Scientist: The target is the prealbumin-like fold domain-containing protein from Hoyosella rhizosphaerae.

Target sequence: MTGDVTFSTSPGVVEVQFVSIDPADTECVAKLRDGVDSFIILDQETAVLDGDGNGTVAFTGLEPGGYWADGTCGDDVFELEQLVVPANGGTGSLDLLMELFDGIFGSS

Starting minibinder: NPAGGRRQYSRRELRAILERIKRDIRRRGLEDFLRIVEEQARESPSNILVARQAFERYKRLLEAARRQ

Backbone model:
């Protein structure tokens, strides 16, 4: 194993973090794919690896829902990853209510 | 330290996967799908993984239809 890819999701965003320990690798490619028909590539980003073999890219402006993604560094292809981009405000209801209560300009 | 939680495929492994699914697709007479798979695999090696997933989904739908 010469590398790793990590996908992180938040409202409207998929962030992709690559690491490669192969000194021949200078870049990695992330593809974001449709959640229903994963042959459809919605967007593609190339991460240029730094001297430590790290690279990060992001897909932004995304609708909530399911996606597929993949990553490639050099000749190695990582397994497909299923992702869920959350809707805005999809947090726990009790904590949200407590924040709204404090949000009546009660913060000091 | 996920002990191999990530699956990586070499080009040789992807070619073996492609040939296995093409053989099964061809045996089932799915010539239009075979042509799509061959075109997609030529454009990018990661499309081979997509093709495998799509074919597995197709086989699942066939199984569901039989249970009716």
């Amino acid at each position: 194993m010469t590398g790793d890819v990590t996908f992180s999701t938040s409202p409207g965003v998929v962030e992709v973090q690559f690491v490669s320990i192969d000194p021949a690798d200078t870049e990695c490619v992330a593809k974001l794919r449709d959640g229903v028909d994963s042959f459809i590539i919605l967007d593609q980003e190339t991460a240029v690896l730094d001297g430590d073999g790290n690279g990060t890219v992001a897909f932004t402006g995304l609708e909530p829902g399911g996606y597929w993604a993949d990553g490639t560094c050099g000749d190695d292809v990582f397994e497909l990853e299923q992702l869920v981009v959350p809707a805005n405000g999809g947090t726990g209801s009790l904590d949200l209510l407590m924040e709204l209560f404090d949000g009546i300009f009660g913060s000091s | 330290n996920p002990a191999g939680g990530r699956r990586q495929y070499s080009r040789r492994e992807l070619r073996a996967i492609l040939e296995r699914i093409k053989r099964d697709i061809r045996r089932r007479g799915l010539e239009d799908f075979l042509r799509i798979v061959e075109e997609q695999a030529r454009e990018s090696p990661s499309n081979i993984l997509v093709a495998r997933q799509a074919f597995e989904r197709y086989k699942r739908l066939l199984e569901a239809a039989r249970r009716q």

All structures and binding effects discussed here are computed predictions, with no laboratory measurement behind them.

The first variant makes Q8H and S10D in a binder loop. What do the original residues touch, and how does it fare?

Colleague: Q8 rests against target M1 and F78 and hydrogen-bonds to the backbone of target G3, while S10 only grazes target D75 and D76. Predicted affinity decreases sharply, and no reliable bound arrangement emerges. Histidine may fail to reproduce glutamine's contacts, or the target's aspartates may repel the new one.

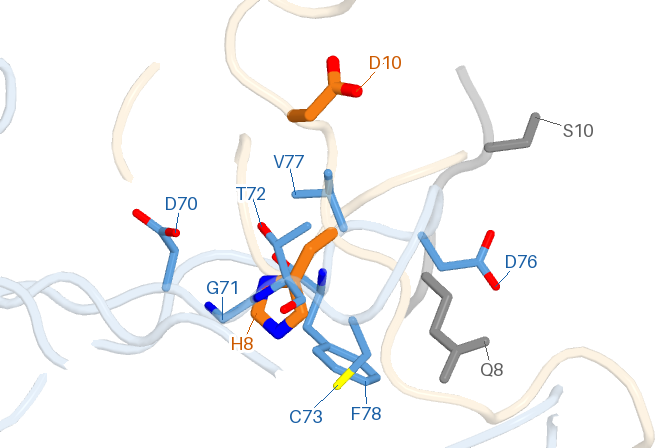
Q8H and S10D are overlaid on the earlier pose near target D76, V77 and F78, with old side chains gray, new ones orange and target residues blue. Dashes in these pictures mark polar contacts in a single prediction; the text follows the consensus of the predictions, so the two can differ.

Scientist: What about Q8Y with L49T and Q53T?

Colleague: Besides Q8, this changes two residues of binder helix 3: L49 touches target L80, and Q53 touches target W68 and L80. The result is a large predicted loss, with the binder's placement uncertain. The shorter threonines may lose that packing, though their effect cannot be separated from the tyrosine's.

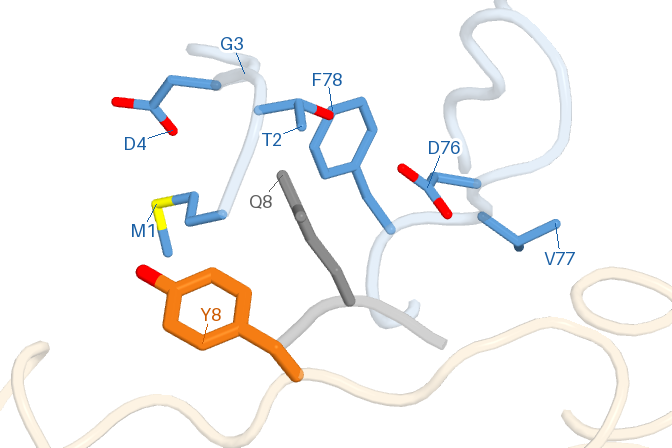
Q8Y is overlaid on the earlier pose near target M1, G3 and F78.

Scientist: And S46D alone?

Colleague: S46, in helix 3, hydrogen-bonds to target R33 and D70. This variant ranks far lower and has no dependable docking. A negative charge beside target D70 may be hard to accommodate in this particular design.

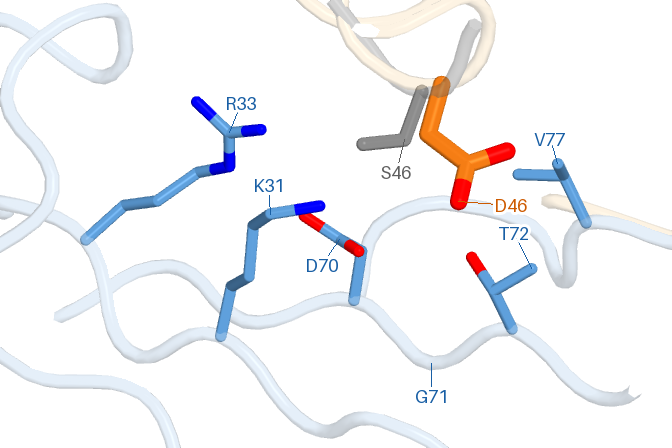
S46D is superimposed on the earlier pose beside target K31, R33 and D70.

Scientist: Suppose S46I comes with A51D and R52K.

Colleague: Along with S46's hydrogen bonds, that involves A51's contact with target F39 and R52's salt bridge to target E79. It is predicted to weaken binding greatly, and the modelled complex is unreliable. Isoleucine lacks serine's hydroxyl, and aspartate puts a charge against an aromatic ring, so either could contribute.

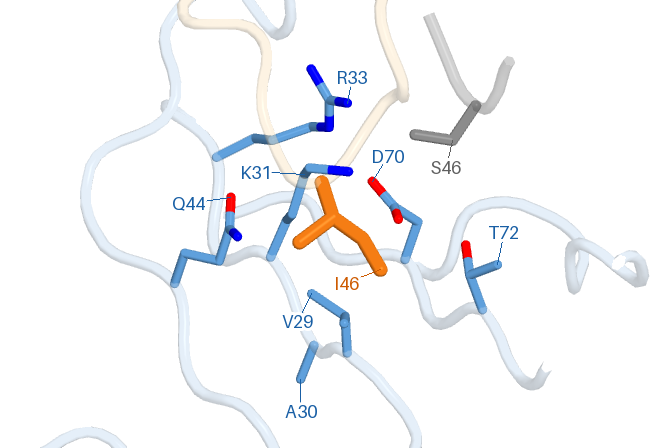
S46I is placed on the earlier pose among target K31, R33 and D70.

Scientist: What does A54L do?

Colleague: A54, in helix 3, scarcely reaches target F39. Predicted affinity increases, making this variant the incumbent, the design on which further substitutions are made. Leucine now packs against F39, and its larger nonpolar side chain probably buries more of the ring.

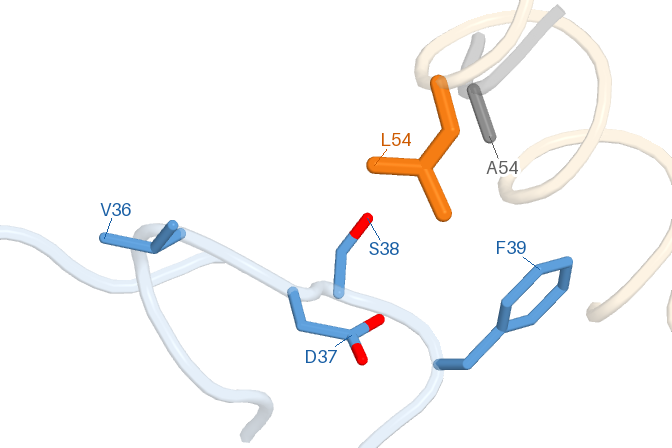
A54L is shown with target V36, D37, S38 and F39.

Scientist: How do R6Y, L49Y and R57S fare on that background?

Colleague: Loop residue R6 lies against target F78. In helix 3, L49 brushes target V77 through L80, and R57 hydrogen-bonds to the backbone of target V36. Predicted affinity is much lower, with no trustworthy pose. Serine may be too short to keep that hydrogen bond, or either tyrosine may fit poorly.

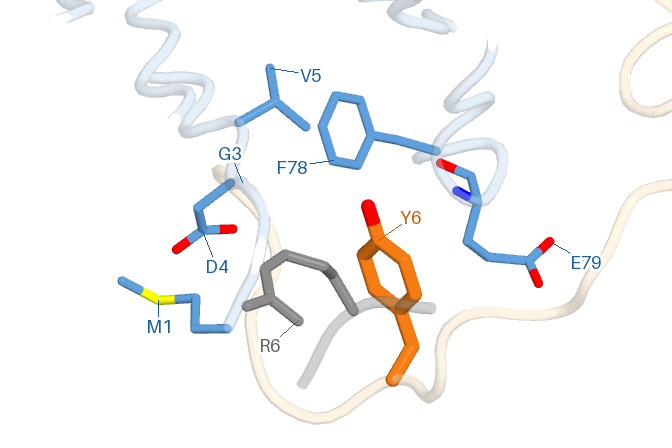
R6Y is overlaid on the earlier pose near target D4, V5 and F78.

Scientist: What about E39R with V50A?

Colleague: Binder E39, in helix 2, has no lasting target contact, whereas V50, in helix 3, touches target R33, S38, F39 and L80. The pair gives a predicted gain and joins A54L in the incumbent.

A50 sits against target S38 and F39 and makes a backbone hydrogen bond to S38, while R39 still has no steady partner. Binder F33 now also reaches target F39, and binder S46 hydrogen-bonds to target K31. The smaller alanine may let the helices settle closer, although the charge reversal could also help against this acidic target.

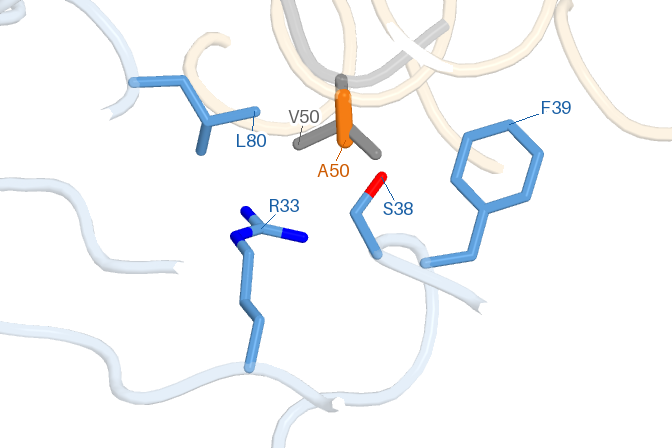
V50A is shown with target R33, S38, F39 and L80.

Scientist: And I36R by itself?

Colleague: I36, in helix 2, leans on target F39. Predicted affinity decreases steeply, and the binder has no well-defined position. In these surroundings, arginine is probably a poor replacement for compact nonpolar packing on the ring.

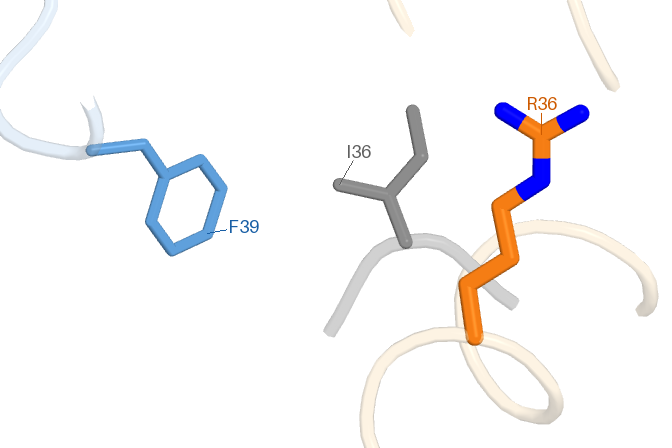
I36R is superimposed on the earlier pose beside target F39.

Scientist: What happens with Y9H?

Colleague: Loop residue Y9 pairs its backbone with that of target V77, and both hydrogen-bonds to and packs against target E79. The variant ranks lower. Histidine keeps both hydrogen bonds but loses the packing, and binder F33 loses contact with target F39. This suggests that the larger ring contributes something beyond hydrogen bonding.

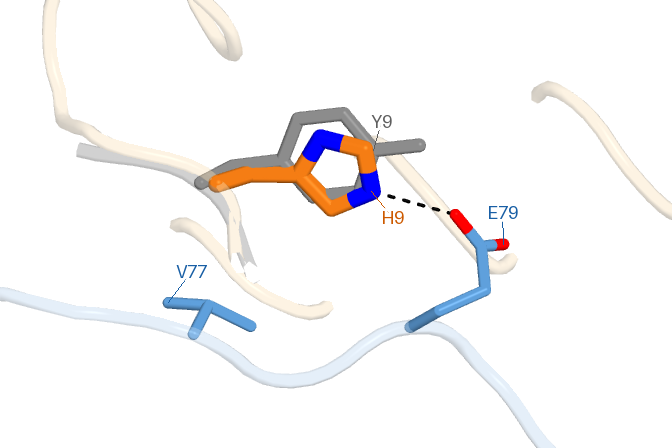
Y9H is shown with target V77 and E79.

Scientist: Suppose I36R is combined with Q40M and A51G.

Colleague: I36 and Q40 in helix 2 and A51 in helix 3 all touch target F39. Predicted affinity is higher, and all three substitutions enter the incumbent. R36 forms a salt bridge with target D37 while lying against F39. M40 and now binder V37 also pack on that ring, which G51 hardly touches.

I36R alone gives a large predicted loss on the same background, so its effect depends on one or both companions. Glycine may make room for the ring and methionine may offer it a less polar surface, letting arginine reach D37.

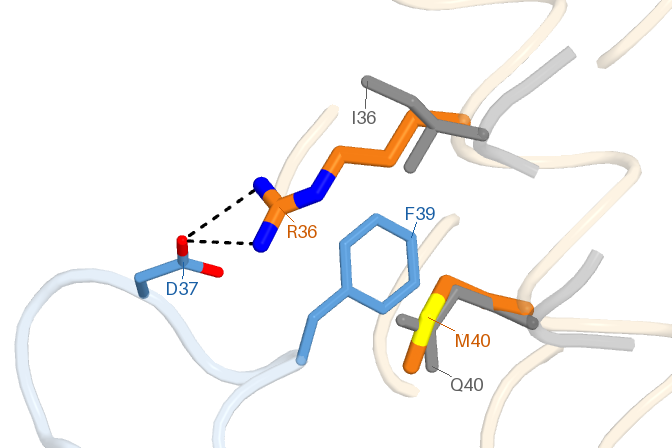
I36R and Q40M are shown with target D37 and F39.

Scientist: How about P2S, Q8R and M40E?

Colleague: P2 has no stable target contact. Q8 now hydrogen-bonds to the backbone of target T2 and touches target D76 and F78, while M40 covers target F39. There is a large predicted loss, with no credible pose. Glutamate may be unwelcome beside F39 and the acidic D37, and arginine may disturb the loop's fit.

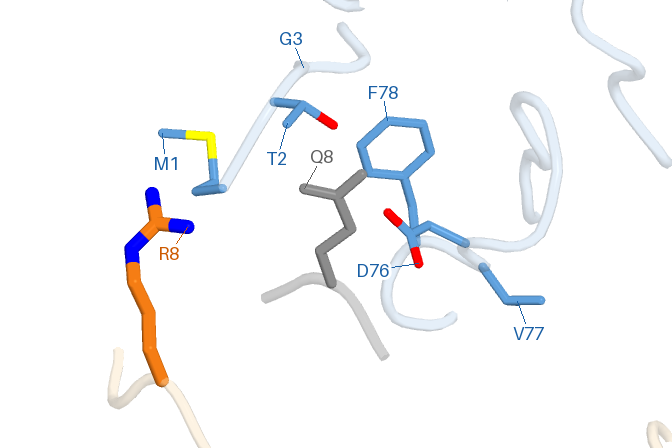
Q8R is overlaid on the earlier pose near target T2, D76 and F78.

Scientist: What does S46D do here, paired with I25L?

Colleague: S46 hydrogen-bonds to target K31 and R33, and I25, in helix 1, makes no persistent target contact. Predicted affinity is about the same, so the incumbent stays. D46 forms salt bridges with K31 and R33 and packs against target K31, D70 and V77, but sits near D70's negative charge. Attraction and repulsion may roughly cancel. The contrast with S46D in the starting design suggests that the surrounding binder sequence matters.

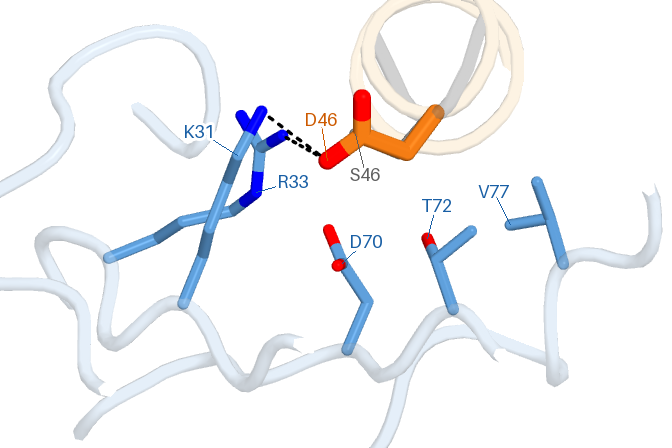
S46D is shown with target K31, R33, D70 and V77.

Scientist: And G5L with V37F?

Colleague: Loop residue G5 has no regular partner on the target, and V37, in helix 2, touches target F39. The variant ranks about level with the incumbent and is not kept. L5 gains no steady contact, and F37 packs on F39 as valine does, so the extra bulk appears to add little.

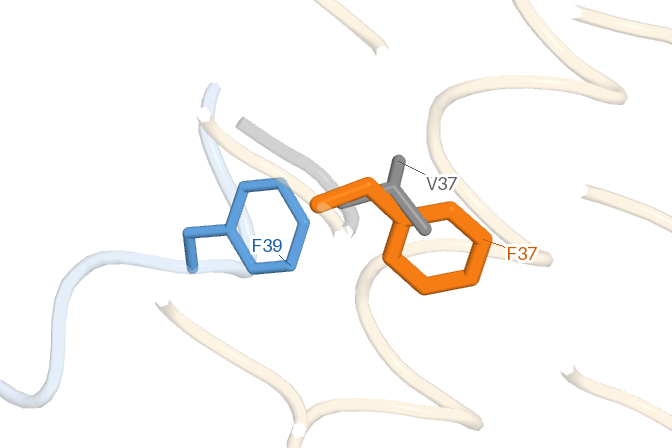
V37F is shown beside target F39.

Scientist: What about M40A, S46D and K59R together?

Colleague: M40 rests on target F39, S46 bonds to target K31 and R33, and K59, in helix 3, has no consistent target contact. The combination is predicted to weaken binding. D46 again makes both salt bridges close to target D70, R59 stays unengaged, and A40 still touches F39. Since S46D is tolerated alongside I25L, alanine's reduced coverage of the ring is the likeliest cause, though it is not isolated.

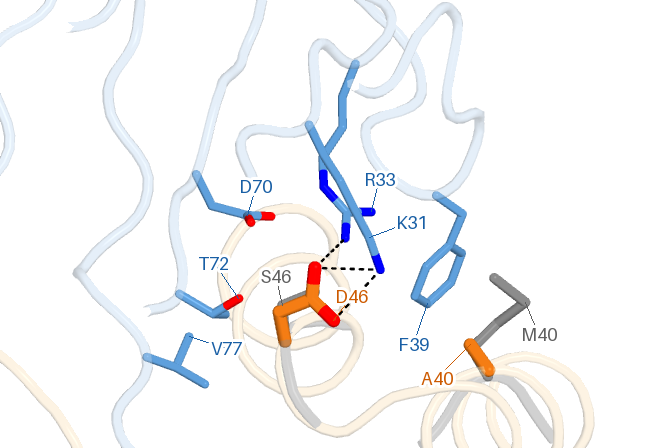
S46D and M40A are shown with target K31, R33, F39 and D70.

Scientist: How does P2Y with Q53I compare?

Colleague: P2 lacks a steady contact, while Q53 hydrogen-bonds to target S38 and lies against target W68 and L80. The variant ranks far lower, and its docking is uncertain. Isoleucine cannot make a side-chain hydrogen bond, and its branched shape may fit badly, but an effect of the tyrosine cannot be excluded.

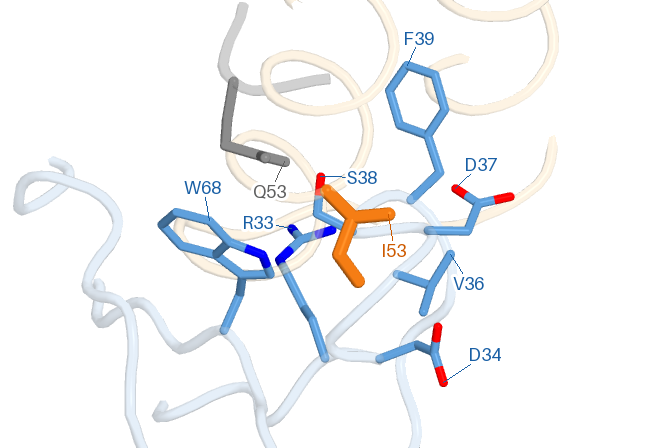
Q53I is placed on the earlier pose near target S38, F39 and W68.

Scientist: And L49Y with R57L?

Colleague: L49 skims target V77 through L80. R57 hydrogen-bonds to the backbones of target G35 and V36 and packs against V36. Predicted affinity decreases greatly, leaving no reliable complex to inspect. Leucine cannot supply arginine's hydrogen bonds, and tyrosine may crowd the interface. Both variants that replace R57 also carry L49Y, so these explanations remain entangled.

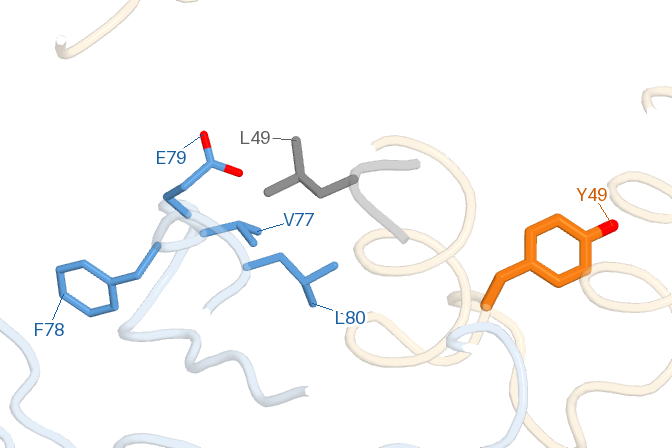
L49Y is overlaid on the earlier pose beside target V77, F78, E79 and L80.

Scientist: What happens with R11H and V37L?

Colleague: R11, in helix 1, forms a salt bridge with target D75, and V37 contacts target F39. Predicted affinity is essentially unchanged, and the incumbent stands. H11 hydrogen-bonds to the backbone of D75, perhaps offsetting the lost salt bridge, while L37 maintains the packing on F39.

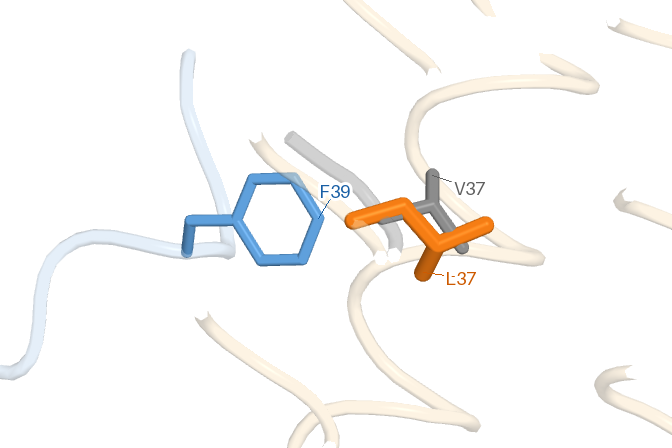
V37L is shown beside target F39.

Scientist: And I21L alone?

Colleague: I21, in helix 1, has no sustained contact with the target. The variant ranks about the same and is not carried forward. Leucine makes no steady contact either. The salt bridge from binder R11 to target D75 disappears, which suggests that it contributes little.

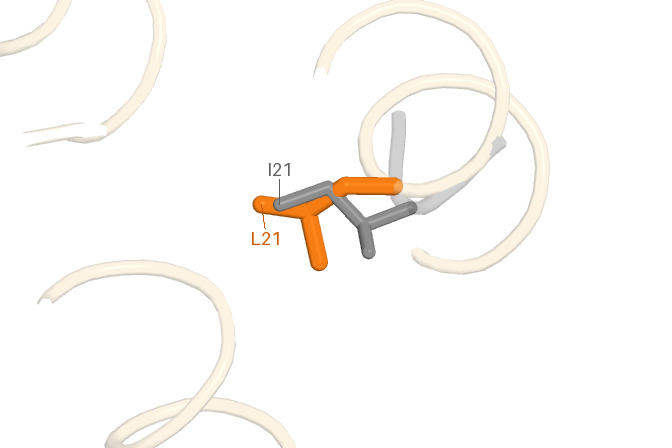
I21L is shown with no target residue close enough to draw.

Scientist: Which design is best overall?

Colleague: It is the incumbent carrying I36R, E39R, Q40M, V50A, A51G and A54L. Its predicted affinity is far higher than the starting design's, and its interface is modelled with confidence.

Final sequence: NPAGGRRQYSRRELRAILERIKRDIRRRGLEDFLRRVERMARESPSNILAGRQLFERYKRLLEAARRQ

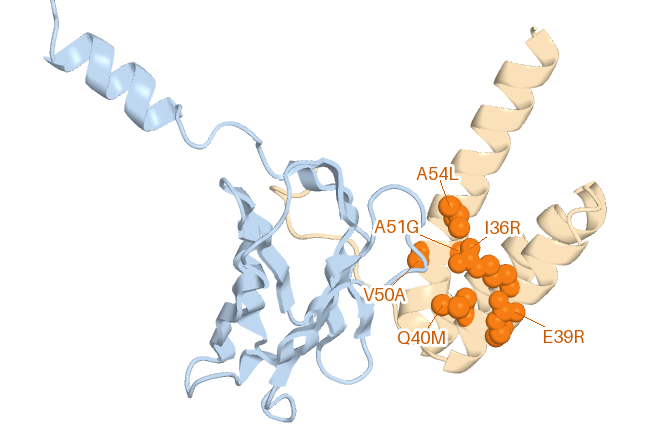
The whole final complex shows the target in pale blue and the binder in pale orange, with side chains that differ from the start as orange spheres.

Scientist: So what does this target want from a binder?

Colleague: The predictions favor enclosing target F39 with nonpolar surface from binder positions 37, 40 and 54. Leucine at 54 is the only gain traced to a single substitution. Methionine suits 40, and valine, leucine or phenylalanine appears acceptable at 37. Small residues at 50 and 51 accompany predicted gains. Arginine at 36 reaches target D37, but is favored only in the company of M40 and G51.

Around that core, the favored design pairs the backbones of binder R7 and Y9 with target E79 and V77, keeping glutamine at 8 and tyrosine at 9. Binder S46 hydrogen-bonds to target K31 and R33, Q53 to target S38, and R57 to the backbones of target G35 and V36, while R52 forms a salt bridge with target E79.

The predictions argue against histidine at 9 and arginine at 36 on its own, and aspartate at 46 is neutral at best. With less certainty, because the substitutions come in groups, they also disfavor replacing Q8, Q53 or R57, putting tyrosine at 49, shrinking 40 to alanine, or placing an acidic side chain at 40 or 51 beside target F39.